The target was a CBS domain-containing protein from Candidatus Woesearchaeota, possibly a single domain of the full protein. Its site combined an exposed strand, a largely hydrophobic helix face and the loops around them.

Target sequence: MHLEPEELKTIRKQLNLTQSGLAKLAGVSQSLIAKIEAKSIDPTYSKVKKIASALATQQSKGARKIGSVMTRKVIYVSPSDTIKTAIDRMKKDKISQMPVIKNGMSVGLISEAIILDAITRGKTPDCELRGIMHDAPPIVSFDAPLELATGMLKYCPLLLVVKDGQFVGVVTRTDILKGYG

Starting sequence of the 63-residue minibinder: MSKYFKFNGGRVFPPSEPLADYVYDPPNQPKEAYEVSHKALKEINPEIAEEYEKLYQEYLKEQ

Backbone model:
């Protein structure tokens, strides 16, 4: 058991919970919370577990989630689309990268940088994207903490977001930075 | 060995798995995507990162 009385009070106040509010969430009496914080009782393991679970749940609800910052529209191309189609799509929608999707599967990544490299290697606008695309981007949960996305985006330009078995959005560095200003 | 279900051509962990709150395995796990995911997971939850690595190694053995 690692929940100190001082820690309990501090965490409870940080979550803007009254002793009564925490007690309701944990399924324990308000007097138990008060006695623990006053150091006047040594709670059972069962009671500690209930209180710890309630605190963890509330802390998780307060954390920003990937779904709160993501772009909700997945603009994509297929591997049989051409470089020209990808350029036109990126211009139209004012984006710099897109997932490549086939039959509901994420199969690759295309970007302005990838296309520029292909052009310098002699590829023409009629070249299919399957011939130049990079590996598929990471896929993250809609409910994952935002810190996961910021960590991944250091190393890749785009993440796909899944909720309940469906692609529901993307996260880019721009999406993260829009919330910073 | 399979602790996941097929989903839109990819692998999905069941809701009871802690990983399901973080990442999904695509059907052909790209090494670079795995490495980016693992590195980021390790910084926020090392225990989940270890679980993810074990599942990735199992996936590699099944290839």
């Amino acid at each position: 058991m690692h929940l100190e009385p001082e820690e309990l009070k501090t965490i409870r106040k940080q979550l803007n919970l009254t002793q009564s509010g925490l007690a309701k969430l944990a399924g324990v009496s308000q007097s138990l919370i008060a006695k623990i914080e006053a150091k006047s009782i040594d709670p059972t393991y069962s009671k500690v577990k209930k209180i710890a679970s309630a605190l963890a749940t509330q802390q998780s609800k307060g954390a920003r989630k990937i779904g709160s910052v993501m772009t909700r529209k997945v603009i994509y191309v297929s591997p049989s689309d051409t470089i020209k189609t990808a350029i036109d799509r990126m211009k139209k929608d004012k984006i710099s990268q897109m997932p490549v999707i086939k039959n509901g599967m994420s199969v690759g990544l295309i970007s302005e940088a990838i296309i520029l490299d292909a052009i310098t290697r002699g590829k023409t606008p009629d070249c299919e994207l399957r011939g130049i695309m990079h590996d598929a981007p990471p896929i993250v949960s809609f409910d994952a903490p935002l810190e996961l996305a910021t960590g991944m985006l250091k190393y890749c330009p785009l993440l796909l977001v899944v909720k309940d078995g469906q692609f529901v959005g993307v996260v880019t560095r721009t999406d993260i930075l829009k919330g910073y200003g | 060995m399979s602790k996941y279900f097929k989903f839109n051509g990819g692998r999905v962990f069941p809701p009871s798995e802690p990983l399901a709150d973080y990442v999904y395995d695509p059907p052909n796990q790209p090494k670079e995507a795995y490495e980016v995911s693992h590195k980021a997971l390790k910084e926020i939850n090392p225990e989940i990162a270890e679980e993810y690595e074990k599942l990735y190694q199992e996936y590699l053995k099944e290839q």

A long binder loop ran along the target strand at I139 to S141 and reached V162 and G165. The binder's first helix lay across target P138 and the helix bearing L148, G151, M152 and Y155.

Structures and effects on binding all came from a predictive model's assessment of the interface, not from measurement. Each round mutated the parent sequence, meaning the best binder up to that point.

## Round 1: V36K

The mutation V36K replaced a valine in the binder helix that rested against target P138, M152 and Y155. The predicted effect was negative, and the variant could not be placed on the target with confidence. A long, charged lysine probably suited this nonpolar patch poorly, since burying a charge without a partner is costly.

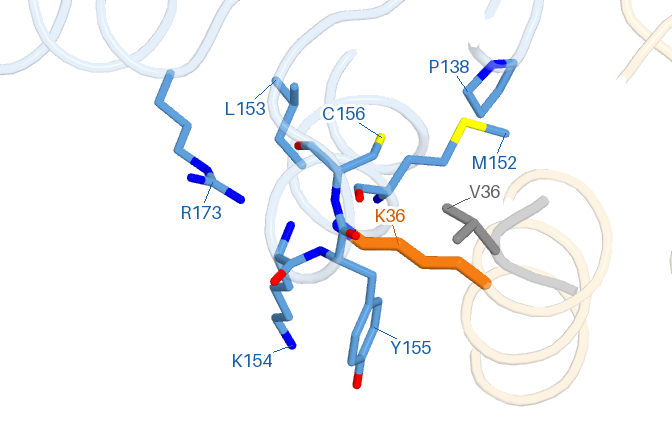
V36K near target P138, M152 and Y155, with the old side chain in gray, the new one in orange and target residues in blue. Throughout, dashed lines are the polar contacts of just the one model drawn; the text goes by what most predictions agree on, which may be fewer bonds.

## Round 2: A33Q

One helical turn earlier, binder A33 touched target P138 with its methyl group. A33Q was predicted to impair binding and yielded no reliable complex. The helix may have approached the proline too closely to leave room for glutamine.

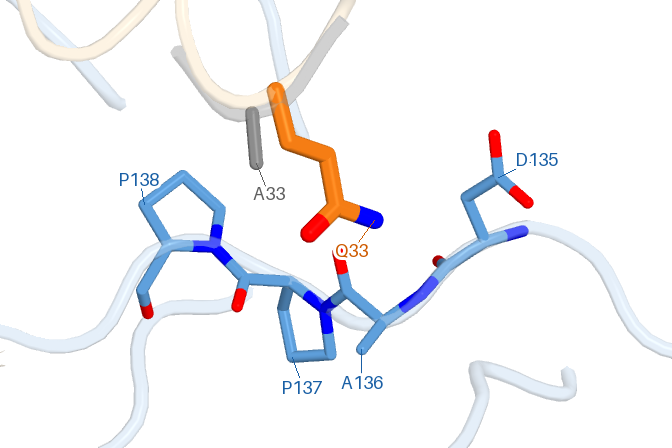
A33Q beside target D135, A136, P137 and P138.

## Round 3: F7Y, D21Y, Y22N, I44Q

This round combined F7Y, D21Y, Y22N and I44Q. Binder F7 had contacted target V162 and G165, while D21 only grazed S141 and D143 to P145. Y22 had formed a backbone hydrogen bond with target S141 and leaned on P145 and L148, and I44 also met L148.

Computed binding went down, and the binder's placement became uncertain. Putting polar amides in place of the hydrophobic side chains at L148 was a plausible cause, although no mutation could be singled out.

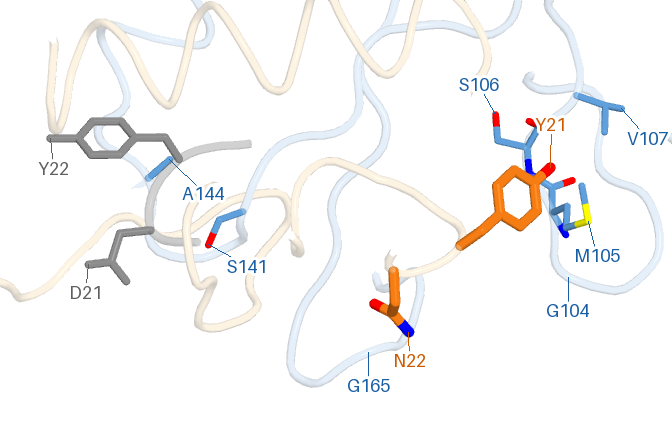
Y22N and D21Y, shown with target M105, S141, A144 and G165.

## Round 4: Y24K

Y24K altered a binder loop residue that hydrogen-bonded backbone to backbone with target I139 and laid its ring against I139 and V162. The predicted effect was negative, with no dependable binding geometry. Lysine could still offer the same backbone groups, so the likelier problem was trading a broad ring for a flexible, charged chain on a hydrophobic surface.

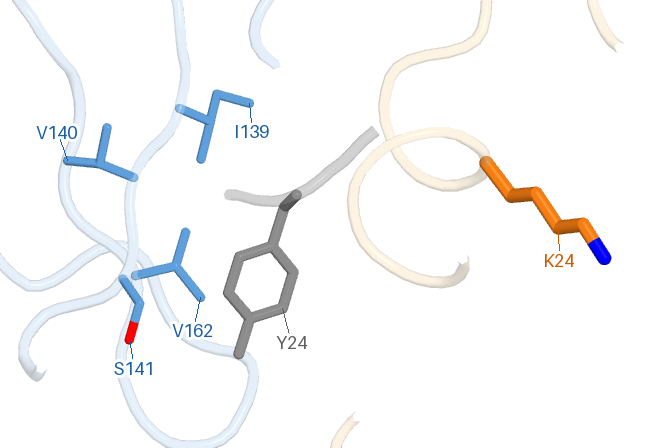
Y24K next to target I139, V140, S141 and V162.

## Round 5: F7V, Y22L, E32Y, V36F

F7V, Y22L, E32Y and V36F were made together. Binder F7 had touched target V162 and G165, and Y22 had paired with S141 while covering P145 and L148. E32 had sat near the like-charged target D135, and V36 against P138, M152 and Y155.

The set was predicted to impair binding, and no trustworthy pose emerged. The loop lost two aromatic rings while the helix gained bulk, so shape may have mattered as much as hydrophobicity. The individual effects remained unresolved.

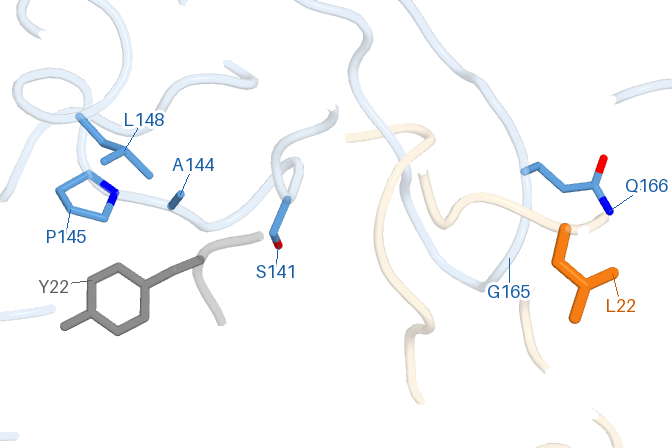
Y22L with target S141, A144, P145 and L148.

## Round 6: N8H

Binder N8, mutated here by N8H, only brushed target G104, M105, G165 and Q166. Computed binding stayed about level, and the parent sequence was retained. The histidine hydrogen-bonded to the backbone of target G104 and packed against G104 and M105. Such contacts at the rim may have done little more than replace interactions with water.

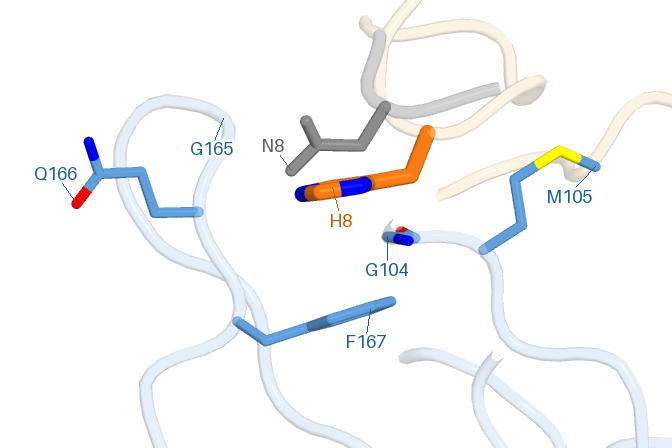
N8H among target G104, M105, G165, Q166 and F167.

## Round 7: L41F

L41F enlarged a binder helix residue that lay against target L148. Computed binding went down, and the model no longer settled on a convincing arrangement. Both side chains are hydrophobic, which suggested that the rigid ring fitted less well than branched leucine.

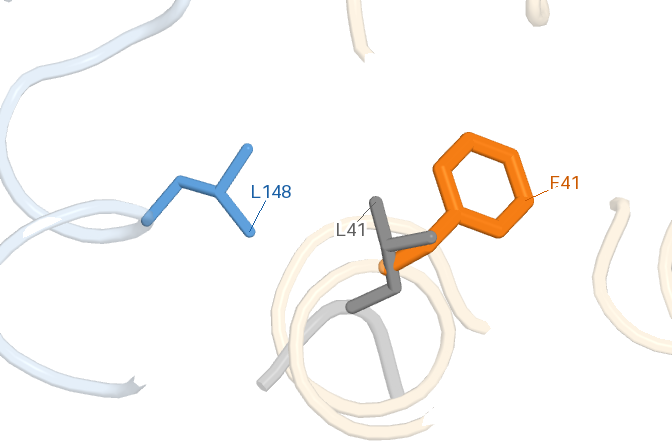
L41F beside target L148.

## Round 8: F7I, V23I, Y24F, P30A

The binder loop received F7I, V23I, Y24F and P30A. F7 had met target V162 and G165, and V23 had lightly touched I139 to S141, L148 and M152. Y24 had paired with the I139 backbone and covered I139 and V162, while P30 rested on D135 and A136.

Together they had a negative predicted effect and left the pose in doubt. Losing the ring at position 7 or the stiffness of proline could have contributed, but the contacts did not identify a cause.

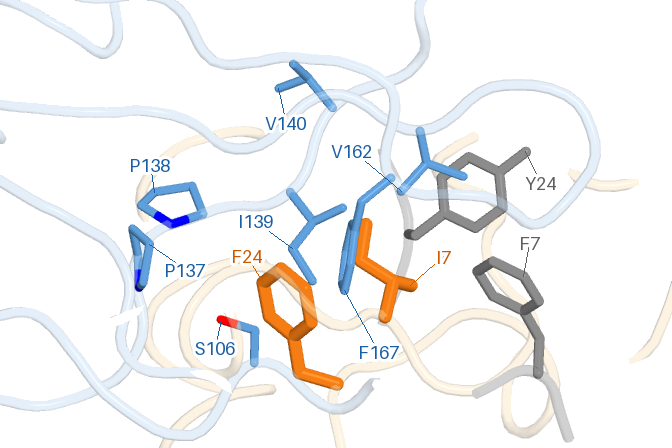
Y24F and F7I, with target P138, I139, V162 and F167.

## Round 9: Y24P

Y24P returned to the binder tyrosine that bonded to the backbone of target I139 and packed against I139 and V162. It was predicted to impair binding, and no confident complex formed. Like lysine, proline removed the aromatic surface. It also lacks a backbone NH and restricts the chain, which probably hindered pairing with the target strand.

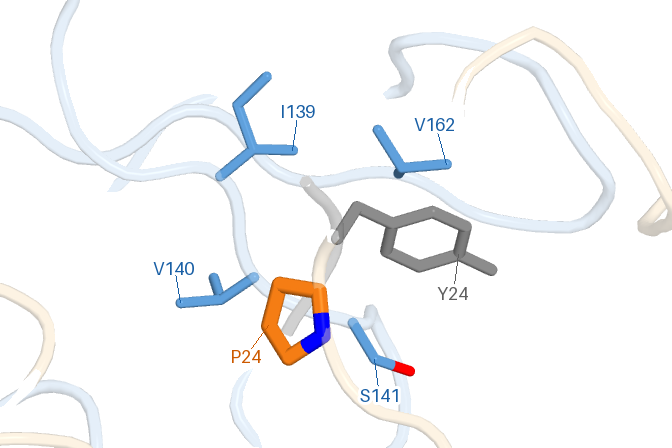
Y24P alongside target I139, V140, S141 and V162.

## Round 10: A33E

A33E put an acid in place of the binder alanine touching target P138. The predicted effect was negative, and the docking was unreliable. Glutamate and glutamine are similar in size, so crowding was the simplest shared explanation. Repulsion from target D135 may have added to it.

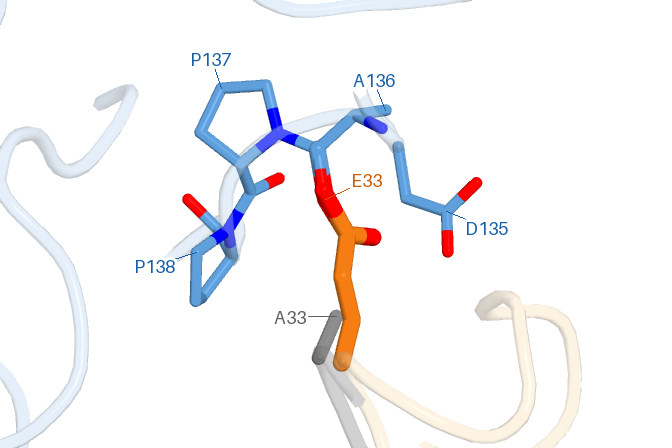
A33E near target D135, A136, P137 and P138.

## Round 11: A20L, Y22W, P30A, L41T

This variant carried A20L, Y22W, P30A and L41T. Binder A20 had scarcely reached target S141, whereas Y22 bonded to its backbone and contacted P145 and L148. P30 had touched target D135 and A136, and L41 had touched L148.

Computed binding went down, with no well-defined pose. A larger ring at position 22 and a smaller, polar residue at 41 could each have disturbed the packing around L148, but their effects were not separable from the others.

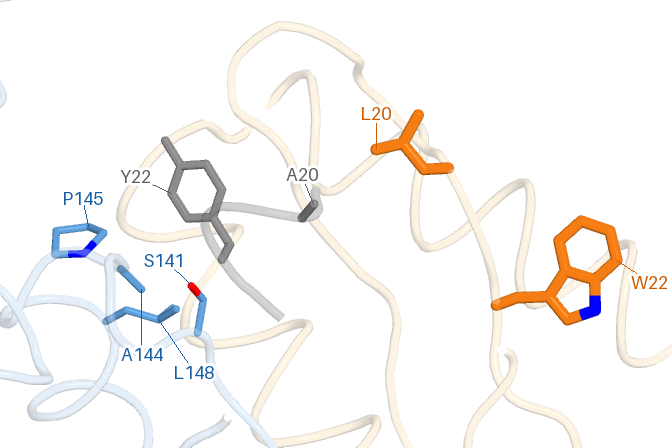
Y22W and A20L by target S141, A144, P145 and L148.

## Round 12: Y22R

Y22R changed only the binder tyrosine that paired with target S141 and covered P145 and L148. The mutation was predicted to impair binding, leaving the binder without a credible placement. Arginine probably could not reproduce the ring's fit on this nonpolar surface. That reading agreed with the combinations containing asparagine, leucine or tryptophan here, though only this round isolated the position.

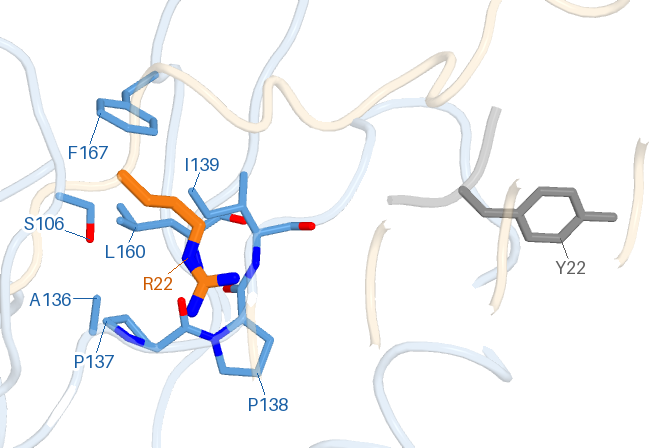
Y22R, drawn with target P137, P138, I139, L160 and F167.

## Round 13: E32F

Binder E32 lay close to target D135, acid beside acid, and E32F made it aromatic and uncharged. The predicted effect was positive, and the variant became the parent sequence.

F32 packed against target D135 and C156, and farther along the helix, binder I44 gained contact with target E147. The mutation likely both relieved repulsion and added packing. The similar E32Y in round 5 may have been masked by its companions.

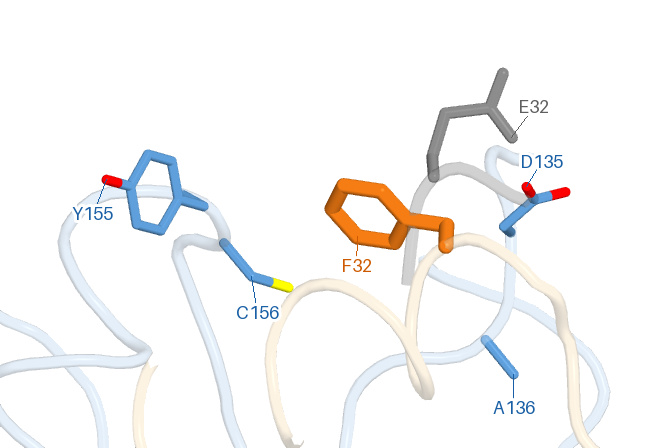
E32F with target D135, A136, Y155 and C156.

## Round 14: F7W

In the new parent sequence, binder F7 touched target G165 and Q166, and F7W widened its ring. Computed binding was essentially unchanged, so the mutation was not kept. W7 contacted only G165, suggesting that the extra ring area found little to cover.

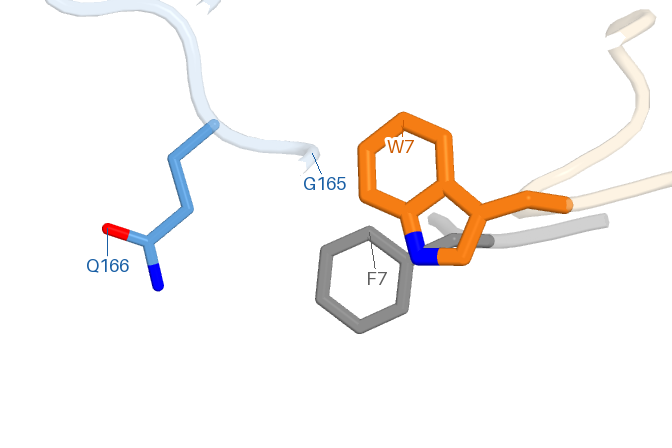
F7W next to target G165 and Q166.

## Round 15: F7W, P18K, Y24F, P30S

F7W was tried again, now with P18K, Y24F and P30S. Binder F7 had touched target G165 and Q166, and P18 had no persistent target contact. Y24 had bonded to the I139 backbone and packed against I139 and V162, while P30 touched A136.

Computed binding went up, and all four mutations entered the parent sequence. W7 now lay against target M105 and F167, and K18 remained off the interface. F24 kept the tyrosine's contacts and added target S141, S30 touched D135, and binder D25 gained a hydrogen bond to the I139 backbone.

Replacing the prolines may have let the loop settle differently, but no single mutation could be credited. F7W alone had made little predicted difference, and Y24F had also been part of the unfavorable set in round 8.

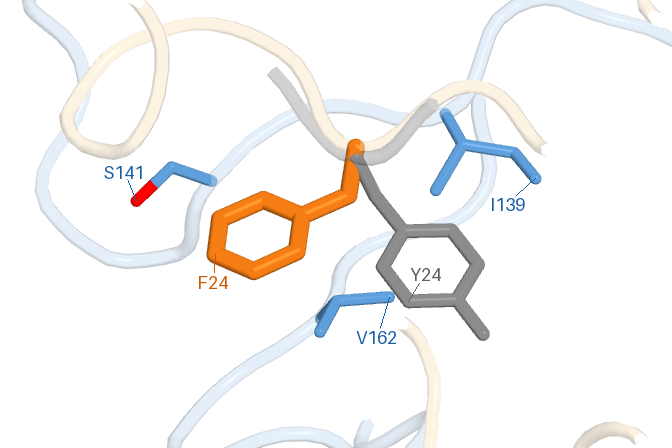
Y24F against target I139, S141 and V162.

## Round 16: Q29I

Q29I changed a binder loop residue that had no lasting contact with the target. It was predicted to improve binding and was carried forward. I29 made no steady contact either, and the binder lost both the D25 hydrogen bond to target I139 and the packing of S30 on D135. The contacts did not explain the gain, though an effect on loop shape was possible.

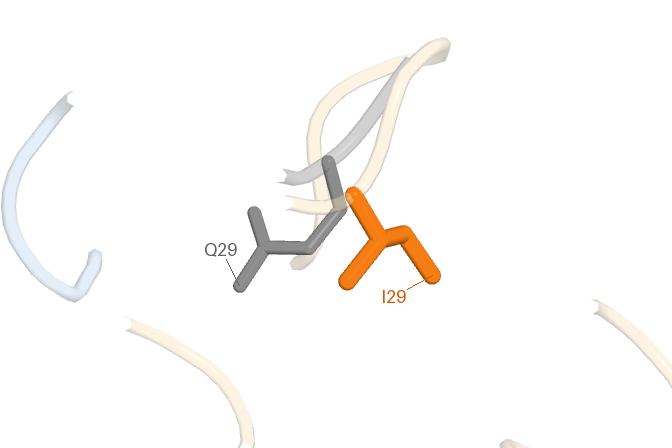
Q29I, with no target residue near enough to be drawn.

## What the target favored

The best design carried F7W, P18K, Y24F, Q29I, P30S and E32F. Its predicted binding was far better than that of the starting sequence, and its interface was modelled with confidence.

Final sequence: MSKYFKWNGGRVFPPSEKLADYVFDPPNISKFAYEVSHKALKEINPEIAEEYEKLYQEYLKEQ

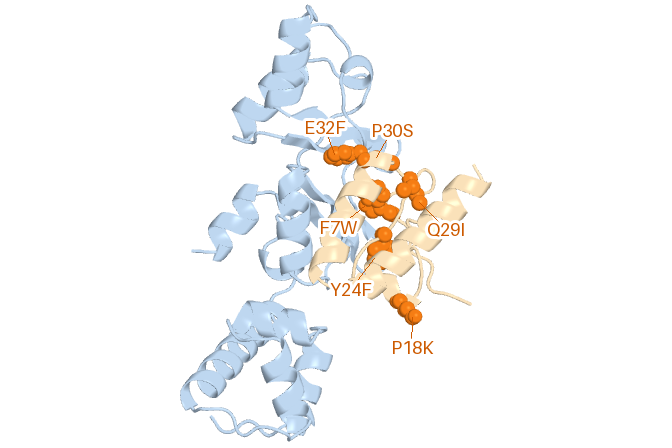
The final complex, with the target in pale blue, the binder in pale orange and side chains that differ from the start as orange spheres.

In this complex, binder K6, Y22 and F24 made backbone hydrogen bonds with target G165, S141 and I139, respectively. Binder F5 lay against target D164 and G165, W7 against Q166 and F167, V12 against V162, and P26 against I139. Binder S30 hydrogen-bonded to target D135.

The predictions favored a binder loop that paired with the target strand and covered its hydrophobic surroundings with rings: tyrosine at 22, phenylalanine or tyrosine at 24, and tryptophan or phenylalanine at 7. On the binder helix, they favored an uncharged aromatic at 32 beside target D135 and C156, a small alanine at 33 against P138, and a compact valine at 36 against P138, M152 and Y155. Leucine at 41 suited target L148. Binder K39, A40 and I44 completed the contact with the target helix, but were never varied alone.

The predictions disfavored an acid beside target D135, charged side chains at binder positions 22, 24 and 36, proline at 24, and extra bulk at 33 or 41.